The target is a transcriptional regulator from Stenotrophomonas, or possibly one domain of it. The site spans helices and neighbouring loops, where nonpolar side chains lie among charged ones, and the binder is a nanobody.

Target sequence: MSYEYRLVFDHASVARRVMQVLAADAACVGRQGADLWLKDPGLHSDADYDVRLTCEGECSLWLQVQLRSDYLHALLHDALDGASVLCHEEGNVSEAVTLRAVFCIR

Starting nanobody: QVQLVETGGGLVQPGGSLKLSCAASGSISDLLSIGWYRQAPGKQRELVATMFRRGTIVSEDSVKGRFTISRDNAKNTVYLQMNSLKPEDTAVYYCNAAELGVNARNYWGQGTQVTVSS

In silico complex, binder last:
């Protein structure tokens, strides 16, 4: 089961930095174009990815989360380097959720 | 560019302890993360423990309570204290550092062998 979120940033440069930092990290197990496949390097899940990160727009990324991952949360949080992010669940939810809530599934 | 040198590996009996050191050629306080990975023969390299810039420590479940990561920023050194060692901890242990930024790079040491054998 996966959960889907839209991450919205103040600037395109933040979205680019997040993608570049995550793509270079040891957690990145695959890349297909603007699509990153990430696995928590300390968990032994059977899935092809634990988190999938995809370019959506200039200032937005699409995030799919299959497993709770403290590593991937910390990676994304610190790649932001203090920049703002809004996290919206798929389905036009009016409220943003926290980045921590995104990675603490259920 | 950051160079990483690991020391402290060796042969130890089950239940024993070792302390690994990773000396960095530059400041470690500004890195995104610095930590330890291991690779056993025939297995993929896996996380042991890493320390993120904003203070979060992430460890593999099998080492929690037994291994402790720490750092000394003045010495540009990160440590892995390994207690209650088991044969399944046998591996080459690598230091890893990740940079923050648009041209972020990932650096690996040459590794140090840890062998836990009765």
């Amino acid at each position: 089961m996966s959960y889907e979120y839209r991450l919205v940033f103040d600037h395109a440069s933040v979205a680019r930095r997040v993608m570049q930092v995550l793509a270079a990290d040891a957690a990145c197990v695959g890349r297909q174009g603007a699509d990153l496949w990430l696995k928590d390097p300390g968990l032994h899940s059977d899935a092809d990815y634990d988190v999938r990160l995809t370019c959506e727009g200039e200032c937005s990324l699409w995030l799919q989360v299959q497993l709770r991952s403290d590593y991937l949360h910390a990676l994304l949080h610190d790649a932001l380097d203090g920049a703002s992010v809004l996290c919206h669940e798929e389905g036009n939810v009016s409220e943003a959720v926290t980045l921590r809530a995104v990675f603490c599934i259920r | 560019q950051v160079q990483l040198v690991e020391t402290g590996g060796g042969l130890v009996q089950p239940g024993g302890s070792l302390k690994l050191s990773c000396a960095a050629s530059g400041s470690i306080s500004d890195l995104l993360s610095i930590g330890w990975y291991r690779q056993a023969p025939g297995k993929q390299r896996e996380l042991v423990a890493t320390m993120f810039r904003r203070g979060t420590i992430v460890s593999e479940d099998s080492v929690k309570g037994r291994f402790t990561i720490s750092r000394d920023n003045a010495k540009n050194t990160v440590y892995l204290q390994m207690n209650s060692l088991k044969p399944e901890d046998t591996a080459v242990y690598y230091c890893n550092a990740a940079e923050l930024g648009v041209n972020a790079r990932n650096y690996w040491g040459q590794g140090t062998q840890v062998t836990v054998s009765s």

Residues are numbered sequentially along each chain, without an antibody numbering scheme. Every structure, and every gain, loss or neutral effect, is computed rather than measured.

At the start, the nanobody's CDR2 loop lies along the target helix bearing Tyr71, Ala74, Leu75 and Asp78. CDR3 reaches target Val21, Ala79 and Asp81, while the framework meets target Ala26, Pro41, His44 and Tyr71. All mutations are in the nanobody, and each mutant is compared with its parent, the best design so far.

What happens when Gly101 goes to Pro and Ala104 to Gly, both in CDR3?

Result: The mutant ranks far lower. In the parent, Gly101 grazes target Val21 and Ala104 rests against it, but the mutant cannot be placed reliably. Altered loop flexibility or the lost methyl group could be responsible.

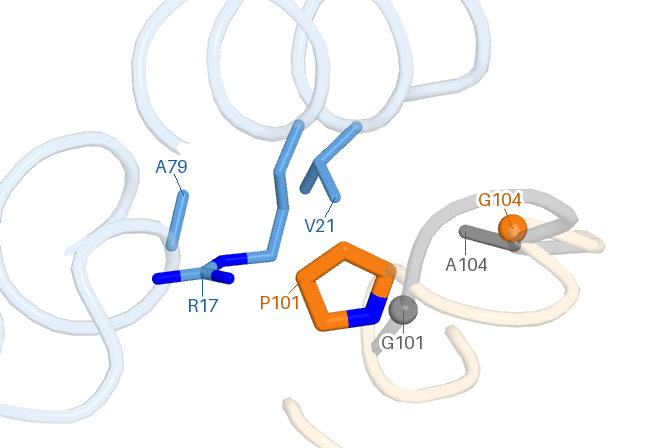
Gly101 to Pro and Ala104 to Gly are overlaid on the parent's pose, with old side chains gray, new ones orange and target Arg17, Val21 and Ala79 blue. Here and below, any dashes link polar atoms that lie close in one sampled model; a bond that most other predictions lack is treated as absent in the text.

How does Phe52 to Met fare in CDR2?

Result: It is far less likely to bind, by the model. The ring sits against target Tyr71, Ala74 and Leu75, and methionine yields no dependable complex. A flexible chain probably cannot replace that broad, flat surface.

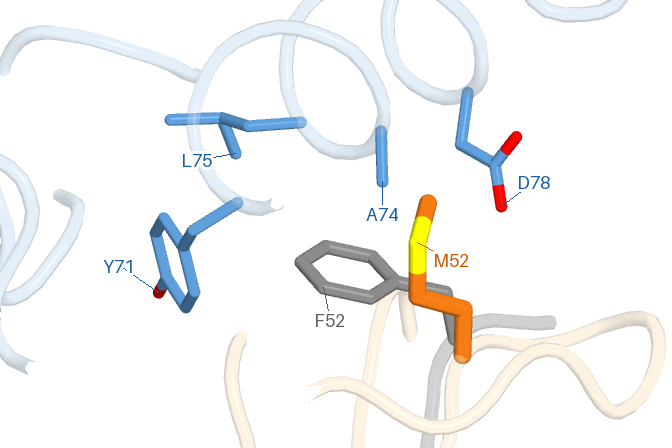
Phe52 to Met is overlaid on the parent's pose beside target Tyr71, Ala74, Leu75 and Asp78.

What about Leu32 to Phe in CDR1 with Val58 to Leu in CDR2?

Result: The pair underperforms badly in silico. The old side chains touch target Asp78 and Tyr71 respectively, and the mutant's placement is uncertain. Either larger residue may fit poorly.

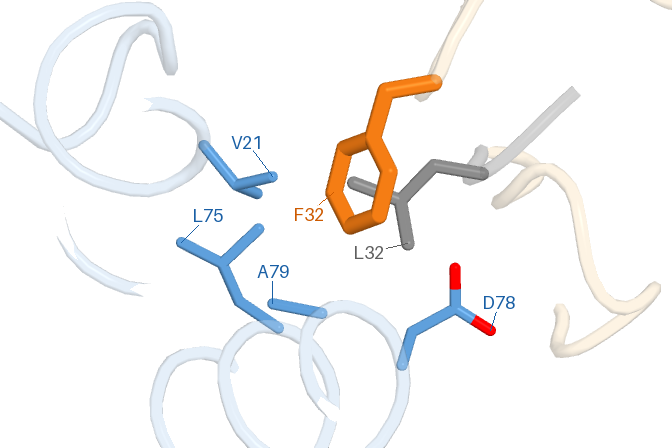
Leu32 to Phe is shown with target Val21, Leu75, Asp78 and Ala79.

What follows from Arg53 to Gly in CDR2 and Ala98 to Arg in CDR3?

Result: The combination is predicted to be very harmful, and no clear binding arrangement emerges. Glycine cannot keep Arg53's salt bridge to target Asp81, and a long arginine replaces an alanine that just reaches target Asp25. Either change could be costly.

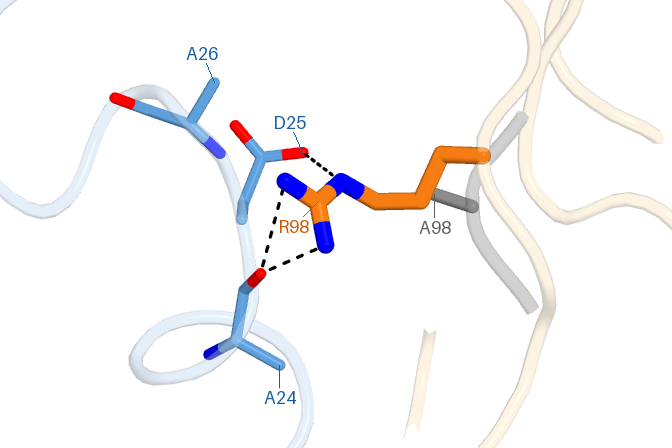
Ala98 to Arg appears beside target Ala24, Asp25 and Ala26.

How does Leu100 to Asn in CDR3 compare?

Result: It ranks far lower. Leucine lies against target Ala79 and Asp81, whereas the mutant finds no convincing fit. Asparagine is similar in size but polar, suggesting that nonpolar packing matters here.

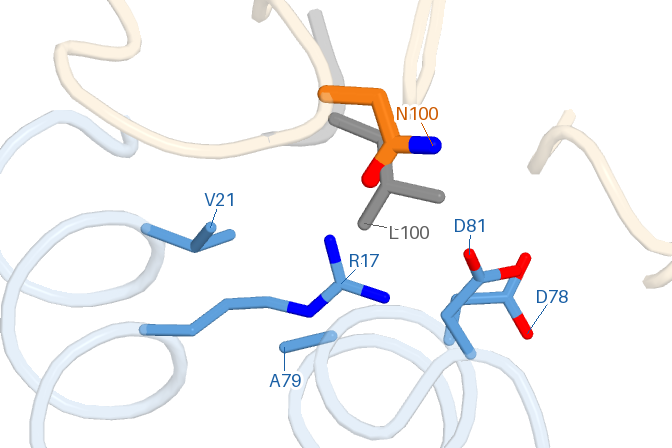
Leu100 to Asn is drawn with target Arg17, Val21, Asp78, Ala79 and Asp81.

What if Phe52 goes to Leu in CDR2 and Val102 to Gln in CDR3?

Result: This is a much poorer predicted binder, with no trustworthy structure for the complex. Val102 only brushes target Gln20, so suspicion falls on losing the ring against target Tyr71, Ala74 and Leu75, though glutamine may contribute.

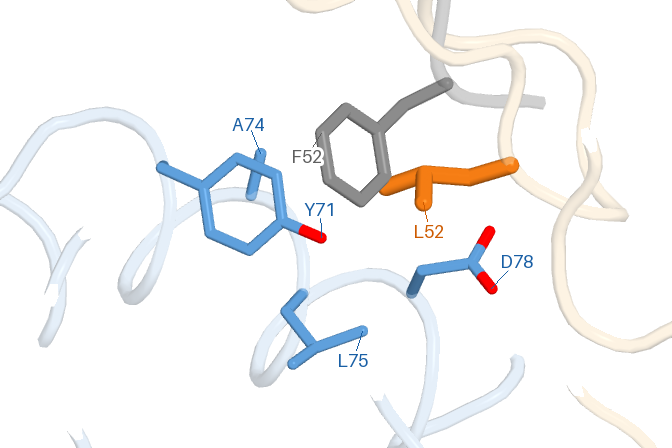
Phe52 to Leu is seen against target Tyr71, Ala74, Leu75 and Asp78.

What comes of Ser33 to Asn in CDR1 with Val58 to Ile in CDR2?

Result: The mutant ranks higher and becomes the parent. Serine has no steady partner, but asparagine hydrogen-bonds to target Asp25. Isoleucine keeps valine's contact with target Tyr71 and adds Asp70. Either gain may offset the lost hydrogen bond between nanobody Tyr37 and target Tyr71.

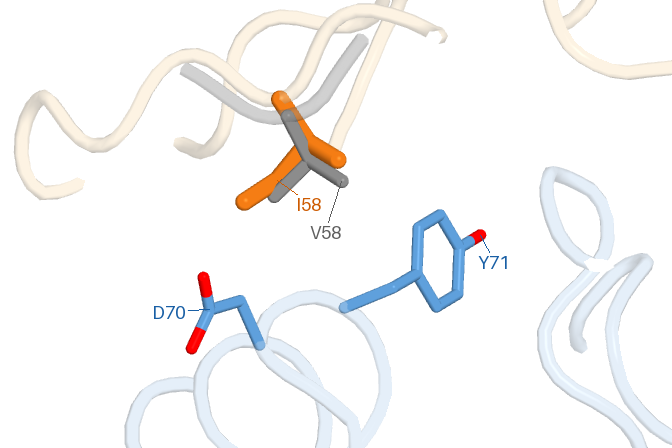
Val58 to Ile is shown with target Asp70 and Tyr71.

How do Asn96 to Gln and Arg105 to Lys fare in CDR3?

Result: Together they underperform severely in silico. The original residues only skim target Ala26 and Ala24 respectively, yet the mutant has no reliable placement. Such faint contacts do not explain the loss.

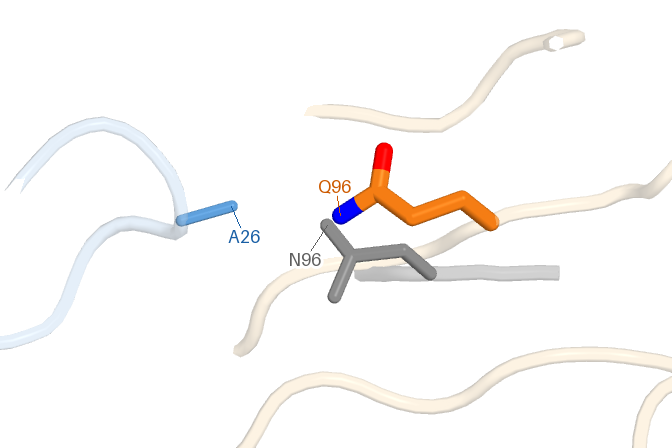
Asn96 to Gln appears beside target Ala26.

What does Ala98 to Gly do in CDR3?

Result: It is predicted to be helpful and is carried forward. Alanine's faint touch on target Asp25 disappears, as does a hydrogen bond from nanobody Asn106 to the backbone of target Ala24. The contacts do not explain the gain, though glycine may let the loop settle more easily.

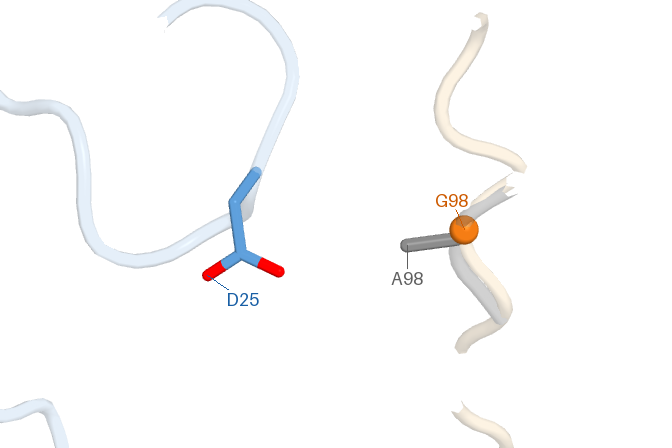
Ala98 to Gly is drawn with target Asp25.

What about Thr56 to Tyr in CDR2?

Result: By the model, this mutant is much less likely to bind. Threonine fits against target Ala74, while tyrosine leaves the pose uncertain, perhaps because the ring lacks room.

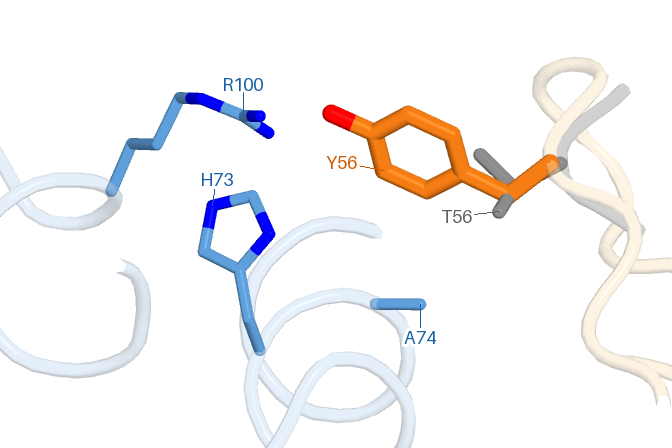
Thr56 to Tyr is shown near the target's His73, Ala74 and Arg100.

What happens with Ile58 to Val in CDR2 and Val102 to Ile in CDR3?

Result: The mutant ranks about level, and the parent stays. Position 58 keeps target Tyr71 but loses Asp70. Position 102 goes from brushing target Gln20 to making a backbone hydrogen bond with it and touching target Arg16 and Arg17. Loss and gain may cancel.

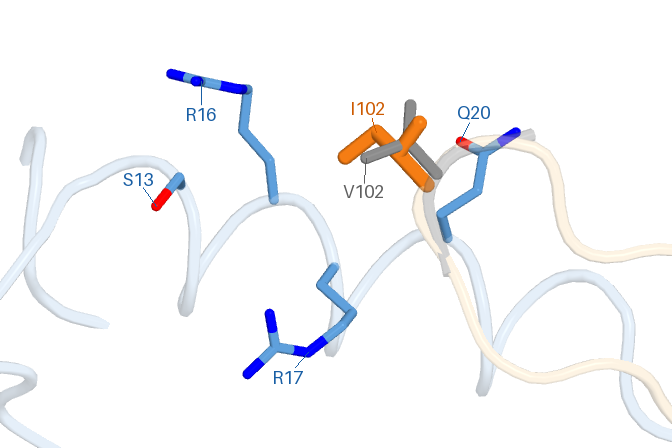
Val102 to Ile appears with target Ser13, Arg16, Arg17 and Gln20.

How do Val102 to Thr and Asn106 to Tyr compare in CDR3?

Result: They make a far poorer predicted binder. In the parent, Val102 grazes target Gln20 and Asn106 rests on target Ala24, but the mutant's contacts cannot be trusted. Polarity at 102 or bulk at 106 could be at fault.

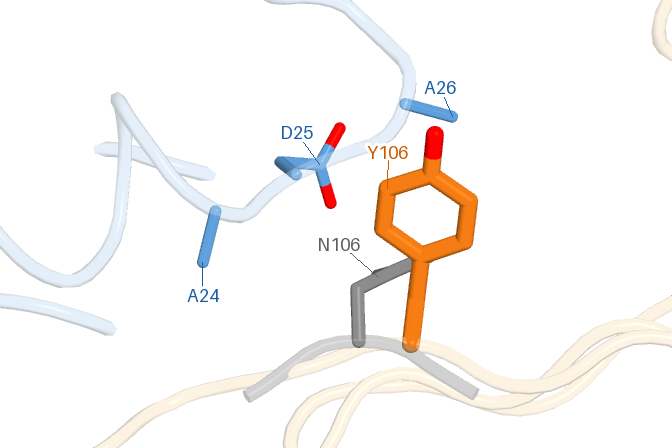
Asn106 to Tyr is seen beside target Ala24, Asp25 and Ala26.

What if Ile58 to Val in CDR2 accompanies Asn106 to Gly in CDR3?

Result: The mutant ranks lower. Position 58 again loses target Asp70, and glycine keeps little of asparagine's contact with target Ala24. Thinner packing seems to outweigh a new contact between nanobody Leu32 and target Val21.

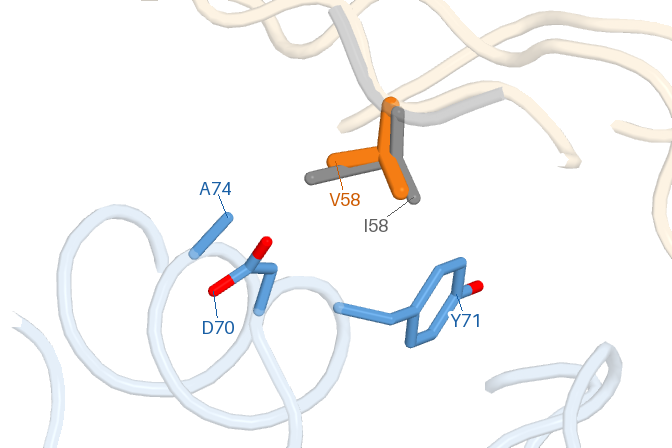
Ile58 to Val is drawn with target Asp70, Tyr71 and Ala74.

What does Asn33 to Tyr do in CDR1?

Result: It is predicted to be harmless but no better, so the parent stays. Tyrosine keeps the hydrogen bond to target Asp25 and adds target Leu75, while CDR3 gains contacts with target Arg16 and Arg17. However, nanobody Thr50 and Thr56 lose target Tyr71 and Ala74 respectively, apparently an even trade.

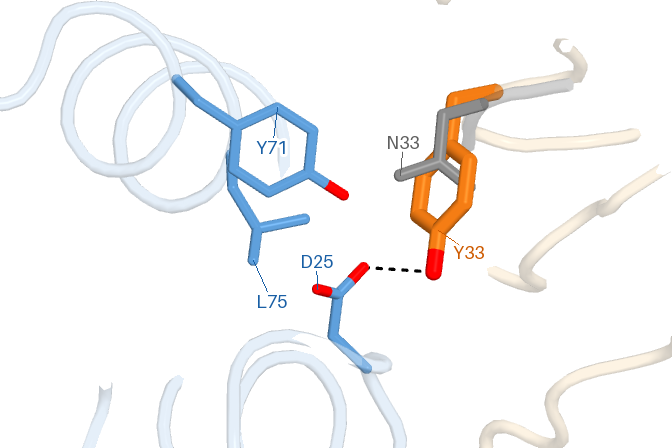
Asn33 to Tyr is shown with target Asp25, Tyr71 and Leu75.

What comes of Phe52 to Asn in CDR2 with Leu100 to Asn in CDR3?

Result: The pair is predicted to be very harmful, and no credible complex emerges. Phe52 covers target Tyr71, Ala74, Leu75 and Asp78, and Leu100 meets target Ala79 and Asp81. Polar amides probably cannot replace this packing, consistent with earlier losses at both positions.

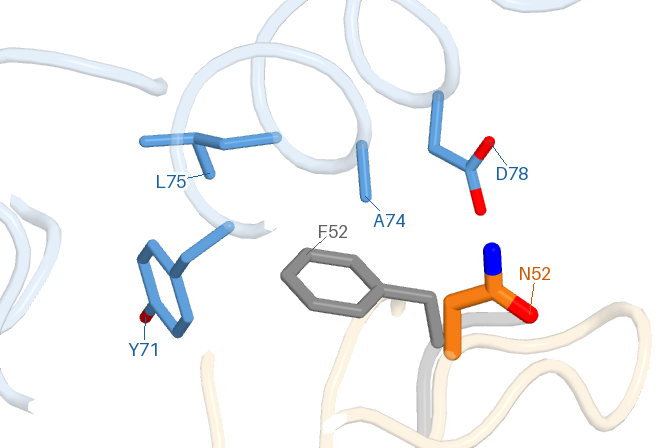
Phe52 to Asn is overlaid on the parent's pose near target Tyr71, Ala74, Leu75 and Asp78.

How do Val102 to Leu and Arg105 to Glu fare in CDR3?

Result: The mutant outperforms the parent in silico and replaces it. Where valine only brushes target Gln20, leucine lies against target Arg16 and Arg17, and nanobody Ala104 gains a backbone hydrogen bond to that glutamine. Position 105 skims target Ala24 before and after. Arginine's long carbon chain suits a nonpolar neighbour, but the charge reversal at 105 may also contribute.

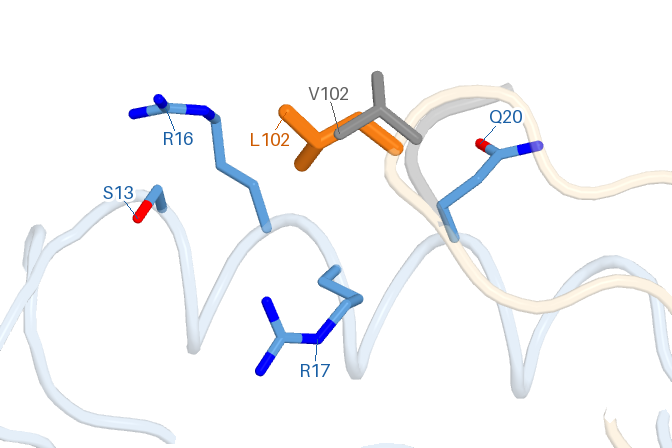
Val102 to Leu appears with target Ser13, Arg16, Arg17 and Gln20.

What follows from Arg53 to Met in CDR2 and Asn106 to Leu in CDR3?

Result: The mutant ranks far lower. Methionine keeps the backbone hydrogen bond to target Asp78, while the salt bridge to target Asp81 passes to nanobody Arg54. Leucine adds target Ala26 to asparagine's contacts with Ala24 and Asp25. Elsewhere, nanobody Leu32 leaves target Asp78, and framework Glu46 and Leu47 lose their hydrogen bonds to target His44 and Pro41. These wider losses may explain the drop.

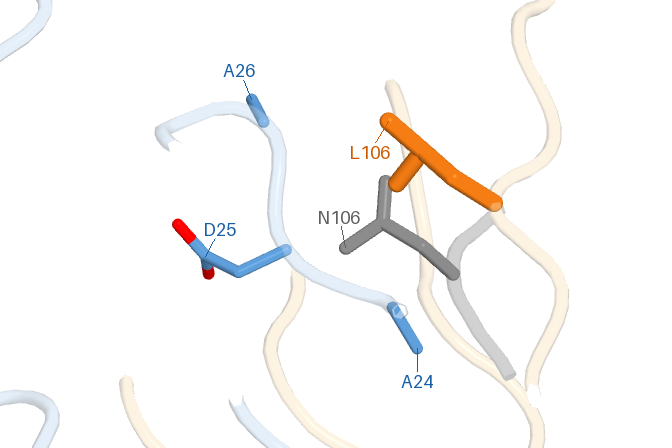
Asn106 to Leu is drawn with target Ala24, Asp25 and Ala26.

What about Leu100 to Phe in CDR3?

Result: It is less likely to bind, by the model. The ring keeps target Ala79 and Asp81 and adds Arg17, while nanobody Arg54 gains a salt bridge to target Asp81. However, nanobody Ala104 loses its hydrogen bond to target Gln20, and nanobody Asn106 leaves target Asp25. The larger side chain may displace the loop.

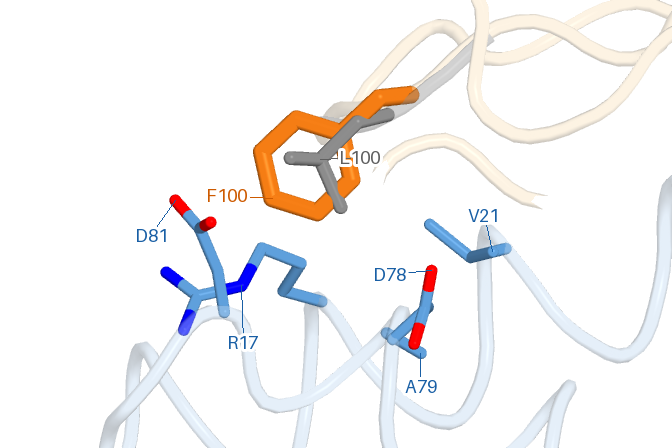
Leu100 to Phe is shown with target Arg17, Val21, Asp78, Ala79 and Asp81.

The best design overall carries Ser33 to Asn, Val58 to Ile, Ala98 to Gly, Val102 to Leu and Arg105 to Glu. It ranks far higher than the start, and its interface is predicted with confidence.

Final nanobody: QVQLVETGGGLVQPGGSLKLSCAASGSISDLLNIGWYRQAPGKQRELVATMFRRGTIISEDSVKGRFTISRDNAKNTVYLQMNSLKPEDTAVYYCNAGELGLNAENYWGQGTQVTVSS

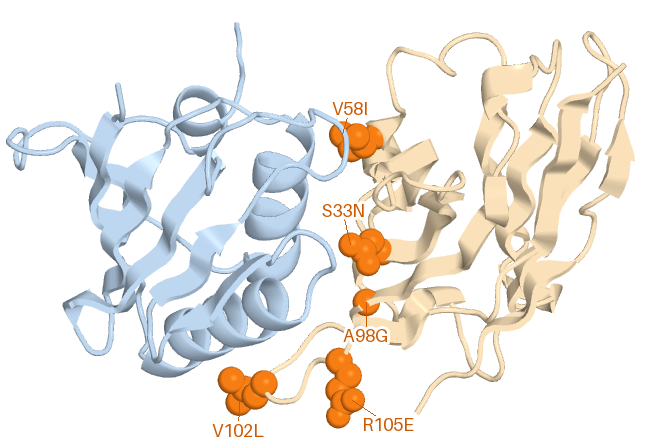
The final complex shows the target in pale blue and the nanobody in pale orange, with side chains that differ from the start as orange spheres.

Against this target, the predictions favor nonpolar side chains of well-matched shape. The clearest cases are the binder's aromatic Phe52 against target Tyr71, Ala74, Leu75 and Asp78, and its Leu100 against target Ala79 and Asp81. They also favor binder Ile58 by target Asp70 and Tyr71, and binder Leu102 by target Arg16 and Arg17, although each arrives with a second mutation.

Around this packing, the favored design keeps polar links from binder Arg53 to target Asp78 and Asp81, and from framework Glu46 and Leu47 to target His44 and Pro41. At binder position 33, asparagine and tyrosine serve about equally as partners for target Asp25, and at 98 glycine is preferred to alanine.

The predictions argue against removing the binder's ring at 52, placing tyrosine at 56, or putting asparagine or phenylalanine at 100. Paired mutations suggest similar caution about replacing its Arg53 or Asn106. An added contact appears to be worth little when it costs hydrogen bonds on which the rest of the interface depends.